Editing an antibody Fv against a Limosilactobacillus fermentum transposase

The target was a transposase from Limosilactobacillus fermentum, possibly a single domain of it: RFHIVSMLTQAFNQVRVAVMKQFDPNTREYRALKNSWRLYLLKSTSLNYTKEYYDRHLRQKVTMAERVGIGLDLDPQLAAGYELLQGAMTAL

The starting Fv, with heavy and light chains each numbered sequentially, was: VH: EVQLQQSGAELVRPGALVKLSCKASGFTFGIHAIHWVKQRPEQGLEWIGRIIPAVGRTIYDPKFQGKASITADTSSNTAYLQLSSLTSEDTAVYYCARVRFLLGPGTLDYWGQGTSVTVSS VL: DIQMTQSPASLSVSVGETVTITCRASENIDDYLAWYQQKQGKSPQLLVYAASNLADGVPSRFSGSGSGTQYSLKINSLQSEDFGNYYCQHGYSSSPLTFGGGTKLEIK

All structures and outcomes here were computed rather than measured, with each edit's effect inferred from the predicted interface.

Trial 1 paired heavy I52->M with light Y32->K, and the design ranked lower than the parent sequence. Methionine still lay against target Y49, but lysine lost the tyrosine's contact with target K61, perhaps through charge repulsion. Heavy CDR3 also lost its salt bridge to target D73 and its backbone hydrogen bonds to target Q60 and R28.

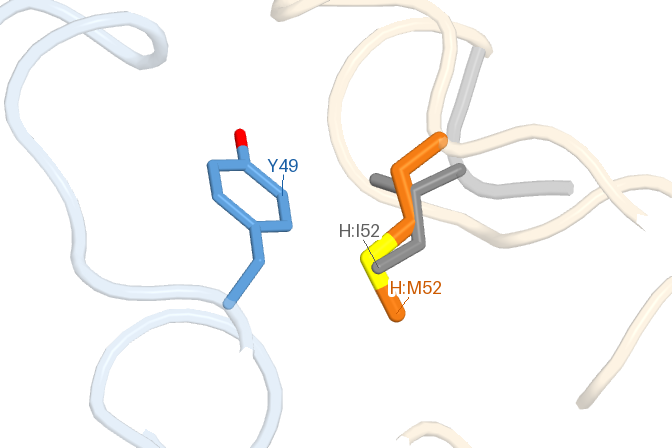
Heavy I52->M beside target Y49, with the old side chain in gray, the new one in orange and the target in blue. Each close-up shows one of several predicted models, with close polar atoms joined by dashes; the text goes by what most predictions agree on, which may be fewer bonds.

In trial 2, heavy T28->D and heavy I31->Y sharply decreased predicted affinity. These CDR1 positions had rested against target L72 and Y82, and target Y49 and V68, respectively. Charge and extra bulk may suit this largely hydrophobic patch poorly, but the modelled complex was too uncertain to show what changed.

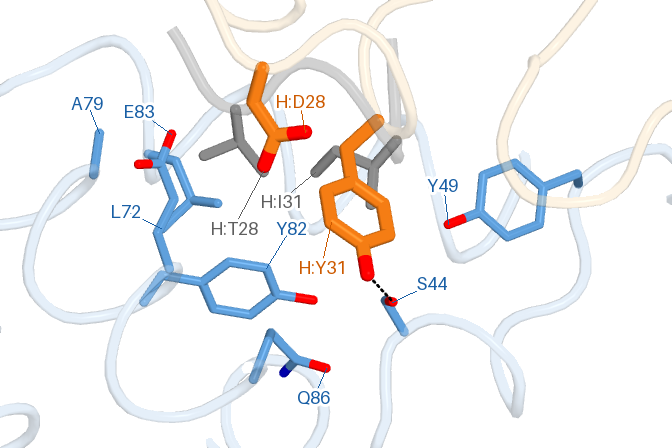
Heavy T28->D and I31->Y near target Y49, L72 and Y82.

Trial 3 combined heavy T28->I with heavy A54->E and ranked higher. Where threonine had met target L72 and Y82, isoleucine lay along target A79, Y82 and E83. In CDR2, alanine had only grazed target S44, T45 and Y49, whereas the longer glutamate settled against them and hydrogen-bonded to S44. Either edit could explain the gain, and both entered the parent sequence.

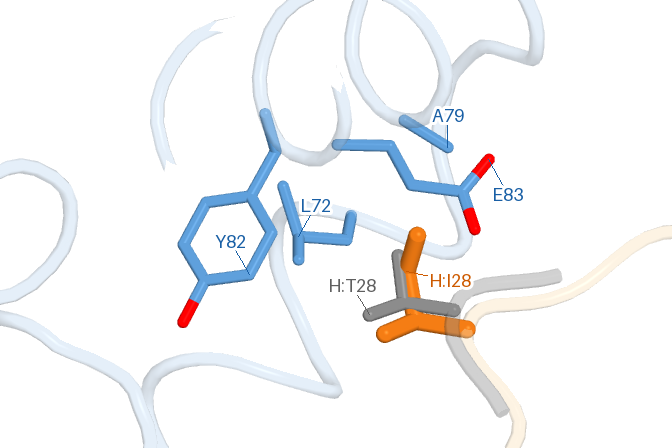
Heavy T28->I among target L72, A79, Y82 and E83.

With heavy I28->L and light S94->I in trial 4, predicted affinity decreased steeply. Leucine kept target Y82 and E83 but lost A79. In light CDR3, isoleucine touched target T50 and E52 but gave up the serine's hydrogen bonds to target E52 and E66, probably a poor exchange beside acidic groups.

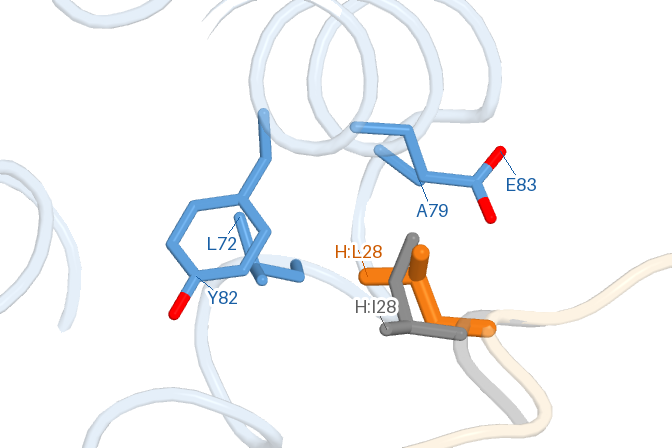
Heavy I28->L with target A79, Y82 and E83.

Trial 5 introduced heavy G104->H and light S93->G, and ranked far lower. Neither original residue had more than a faint contact, and neither replacement improved on that. Light Y32 and Y92 both lost hydrogen bonds to target K61, suggesting that adding or removing a side chain had disturbed the CDR3 loops.

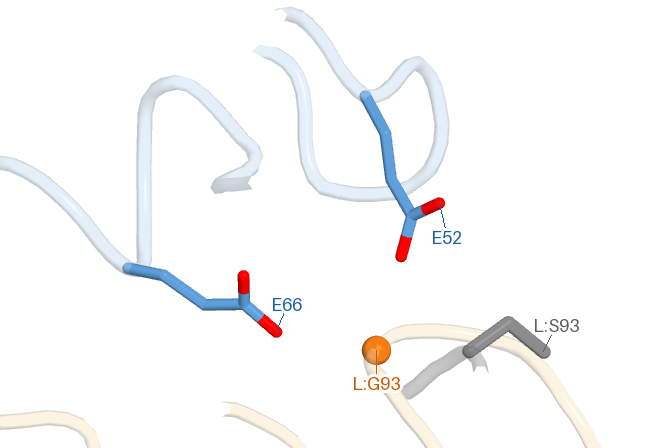
Light S93->G near target E52 and E66, with the old binder laid onto the new pose.

Trial 6 joined heavy I28->L to light Y49->G, and predicted affinity decreased. Leucine again lacked the contact with target A79. Light position 49, in the framework, had no lasting target contact before or after, so any effect there was presumably indirect. The repeated loss hinted that isoleucine's shape fitted better, though leucine was never tested alone.

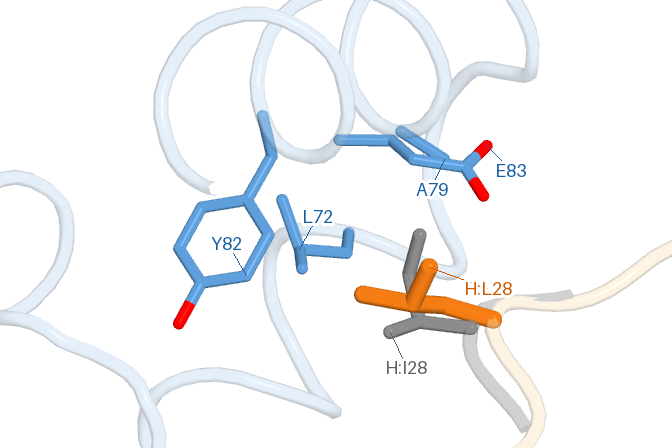
Heavy I28->L alongside target L72, A79, Y82 and E83.

Heavy I28->R, alone in trial 7, ranked much lower. Arginine formed a salt bridge with target E83 and a hydrogen bond with target S44, and it stayed against target Y82 while losing A79. The new polar bonds apparently did not make up for losing a compact hydrophobic side chain.

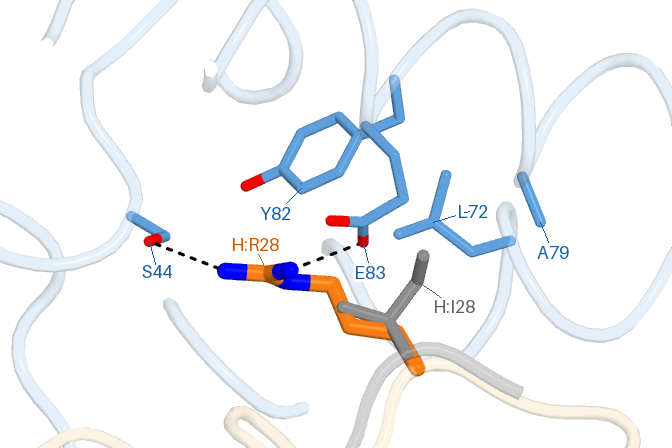
Heavy I28->R with target S44, A79, Y82 and E83.

In trial 8, heavy F101->Y and light Y92->F decreased predicted affinity. Heavy Y101 stayed against target E66 and I70 and reached G69, but the backbone hydrogen bond moved from target Q60 to D73. Light F92 touched target K61 without the former backbone bond. Small hydroxyl changes thus seemed to have rearranged backbone contacts in both loops.

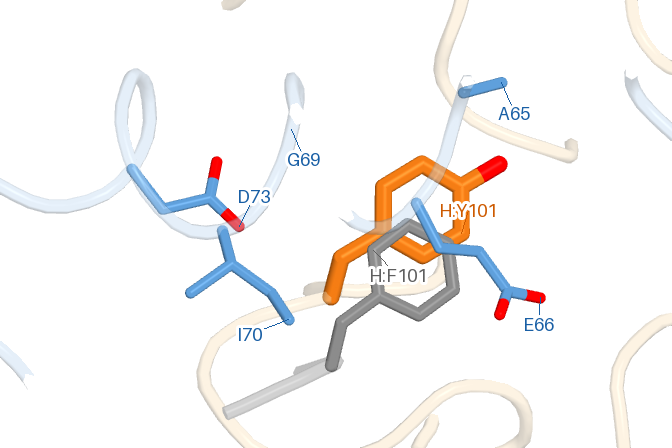
Heavy F101->Y near target E66, G69, I70 and D73.

Trial 9 made the single edit light Y92->T, which ranked higher and was carried forward. Threonine gave up the backbone hydrogen bond to target K61 and only brushed target E52. However, light S93 took over a backbone bond to target E52 from light S94 and also hydrogen-bonded to target E66. The smaller residue probably let the loop sit better against these glutamates.

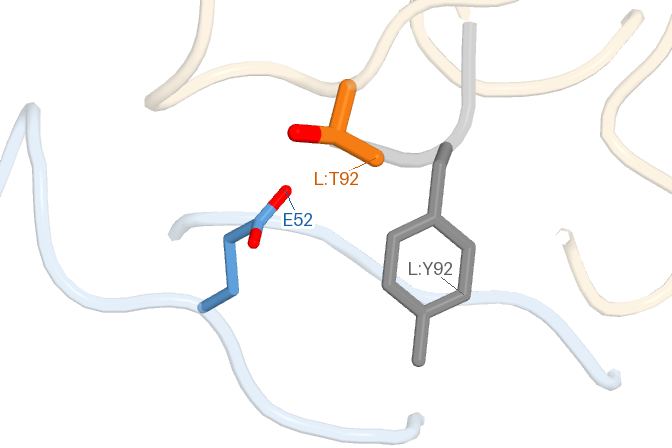
Light Y92->T near target E52, with the old binder laid onto the new pose.

Heavy L102->D and light S93->L, in trial 10, ranked far below the new parent sequence. Heavy L102 had nestled against target R28, E29 and I70, with a backbone hydrogen bond to R28, while aspartate hardly engaged the site. Light L93 touched target E66 but lost the serine's bonds to it and to target E52. Each position plausibly received the opposite of the chemistry it needed.

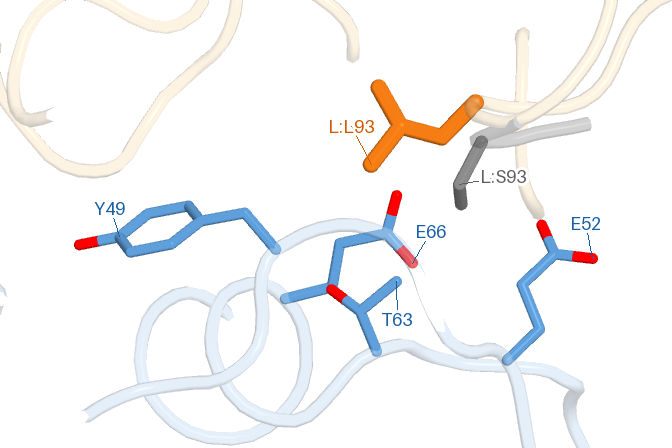
Light S93->L with target E52, T63 and E66.

Trial 11 tested heavy G104->L alone, and predicted affinity decreased greatly. Both residues merely skimmed target Q60, but light Y32 lost its hydrogen bond to the backbone of target K61, as it had in the design with histidine here. Glycine may permit a loop shape, or leave space, that bulky residues cannot.

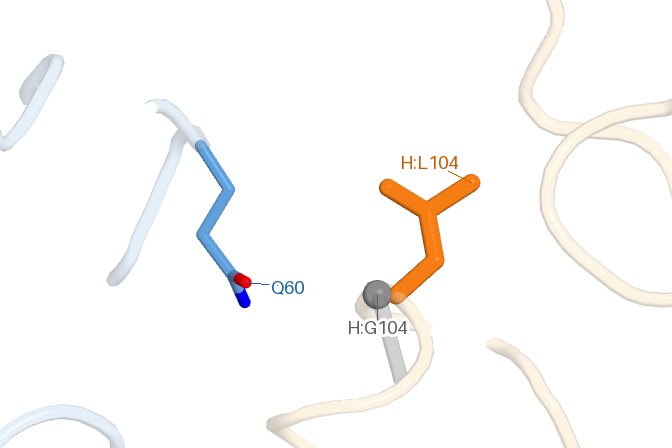
Heavy G104->L beside target Q60.

In trial 12, heavy I28->G ranked lower. Isoleucine had covered target L72, A79, Y82 and E83 in the parent sequence, and glycine retained only a trace of contact with E83. Lost hydrophobic packing was the likely cost, although this was milder than the earlier drop with arginine.

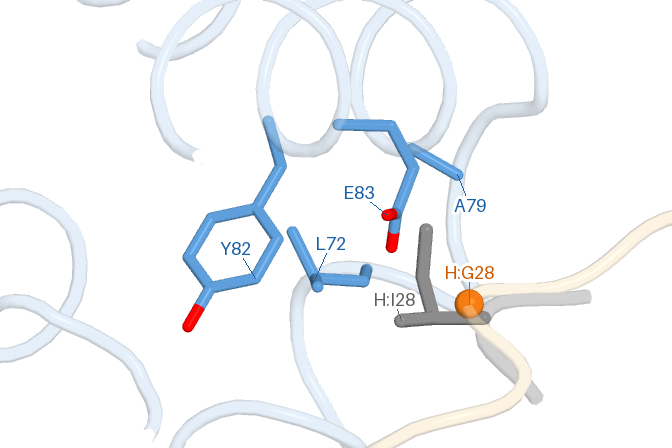
Heavy I28->G with target L72, A79, Y82 and E83.

Predicted affinity decreased in trial 13, with heavy I31->L and light S93->M. Leucine kept target Y49 and added Y82, while heavy I28 lost target L72. Methionine preserved the backbone bond to target E52 and lay against target T63 and E66, but lost the serine's hydrogen bond to E66. That polar bond may have mattered more than the added packing.

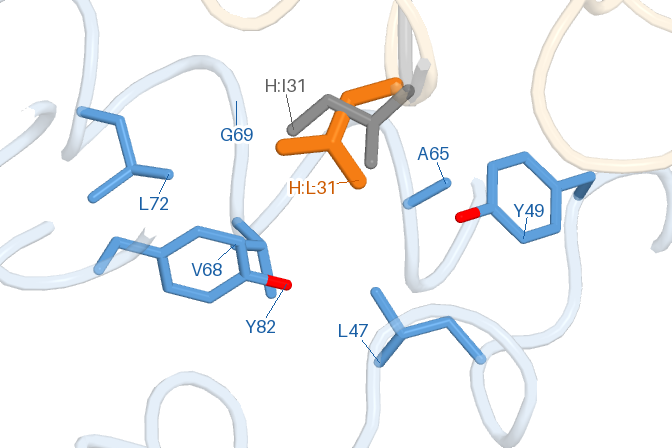
Heavy I31->L near target Y49, L72 and Y82.

Trial 14 brought together heavy I31->V and light Y32->F, and ranked far lower. The shorter valine scarcely reached target Y49. In light CDR1, tyrosine had lain against target Q60 and K61 and hydrogen-bonded to the K61 backbone. Phenylalanine, lacking the hydroxyl, kept only a glancing contact with K61. Either loss could have driven the drop.

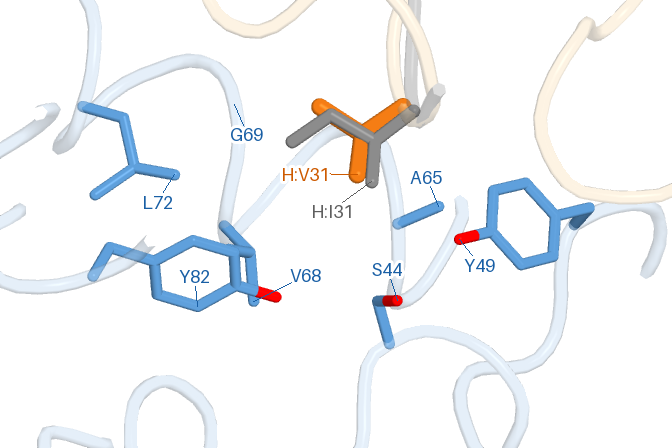
Heavy I31->V near target Y49, A65, G69 and Y82.

For trial 15, heavy I31->S and light S94->H brought a large decrease in predicted affinity. The original residues had supplied packing against target Y49 and a hydrogen bond to target E52, respectively. No reliable placement of the Fv emerged, so the contacts could not explain the result.

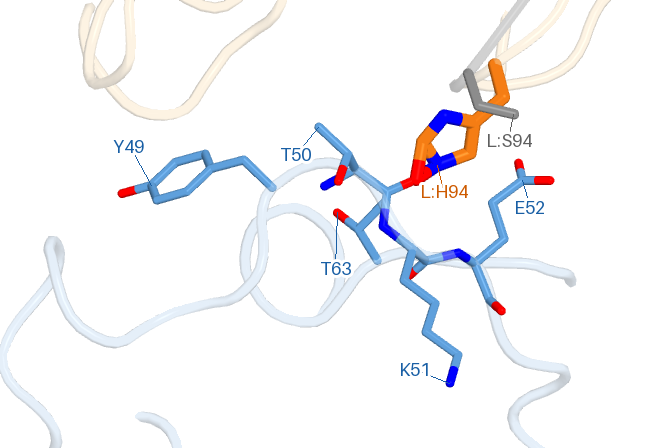
Light S94->H near target Y49, T50 and E52.

Trial 16 combined heavy H32->R with heavy F101->S, ranking much lower. Arginine lost the histidine's contact with target G69 and found no stable partner. Serine hydrogen-bonded to target D73, but the backbone bond to target Q60 and the packing against target E66, G69 and I70 were gone. The whole Fv shifted, suggesting that one or both positions had helped to seat it.

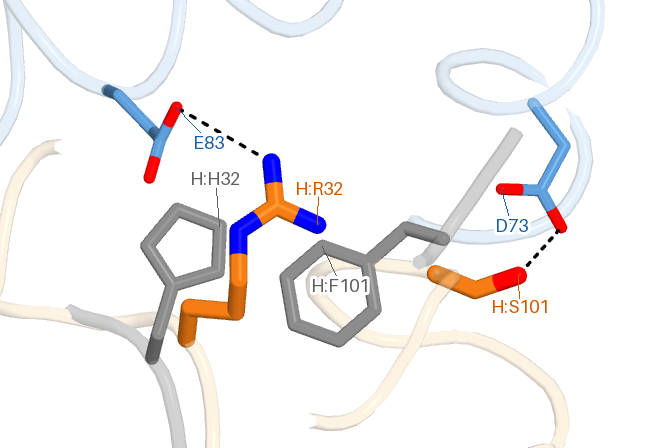
Heavy H32->R and F101->S with target D73 and E83, the old binder laid onto the new pose.

In trial 17, heavy L102->V and light Y32->F decreased predicted affinity sharply. Valine left target R28, E29 and I70 for D73, while heavy R98 lost its salt bridge to target D73 and heavy F101 its bond to target Q60. Light F32 again lacked the bond to target K61. Valine may have been too short to hold heavy CDR3 in place, though the edits were not separated.

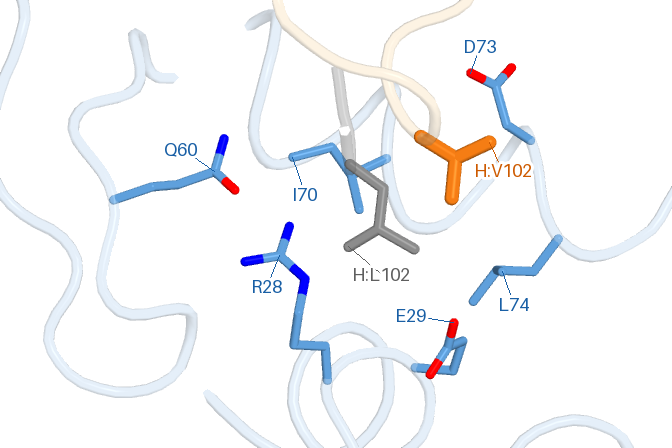
Heavy L102->V among target R28, E29, I70 and D73.

Trial 18 paired heavy R57->N with heavy F101->D, and the design ranked higher, so both were kept. Heavy position 57 only grazed target T50 before and after. Aspartate retained the backbone bond to target Q60 and contact with target E66 and I70, but lost G69 and placed a negative charge near target E66 and D73. The contacts did not explain the gain, and neither edit could be credited alone.

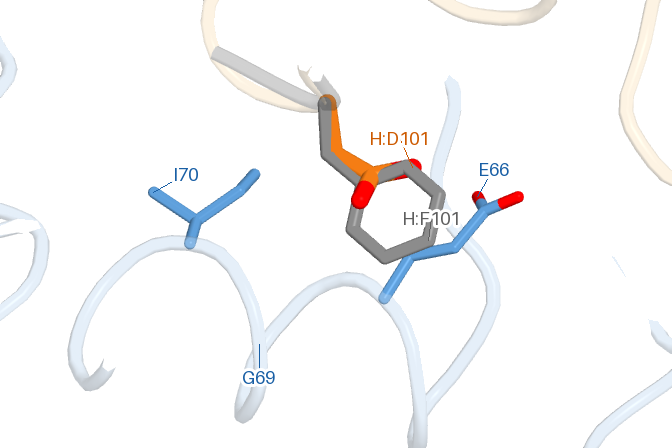
Heavy F101->D with target E66, G69 and I70.

The best design carried heavy T28->I, A54->E, R57->N and F101->D with light Y92->T. It ranked far higher than the starting Fv and had a confidently predicted interface. Its sequence was: VH: EVQLQQSGAELVRPGALVKLSCKASGFIFGIHAIHWVKQRPEQGLEWIGRIIPEVGNTIYDPKFQGKASITADTSSNTAYLQLSSLTSEDTAVYYCARVRDLLGPGTLDYWGQGTSVTVSS VL: DIQMTQSPASLSVSVGETVTITCRASENIDDYLAWYQQKQGKSPQLLVYAASNLADGVPSRFSGSGSGTQYSLKINSLQSEDFGNYYCQHGTSSSPLTFGGGTKLEIK

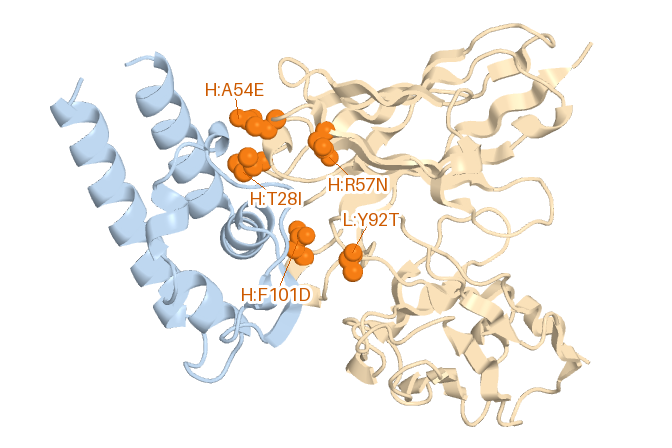
The final complex, with the target in pale blue, the binder in pale orange and the side chains that differ from the start as orange spheres.

For this target, the predictions favored isoleucine at heavy 28 against target A79, Y82 and E83, where arginine and glycine each ranked lower on their own. Target Y49 was covered by hydrophobic heavy I31, I52 and V55, together with heavy E54, which also hydrogen-bonded to target S44. Every design that replaced heavy I31 ranked lower, though each carried another edit.

In heavy CDR3, the favored arrangement had R98 paired with target D73, L102 against target R28, E29 and I70, and glycine at 104, with heavy H32 nearby on target G69. Heavy 101 did not need an aromatic ring. Its backbone bond to target Q60, kept with phenylalanine and aspartate but lost with tyrosine and serine, tracked the rankings better.

On the light chain, the predictions favored hydroxyl-bearing side chains: Y32 for the backbone of target K61, and small T92, S93 and S94 for target E52 and E66. They argued against charge at heavy 28, bulk at heavy 104, shortening heavy L102, and trading the light chain's hydrogen bonds for hydrophobic contact, with the first two best supported because single edits tested them.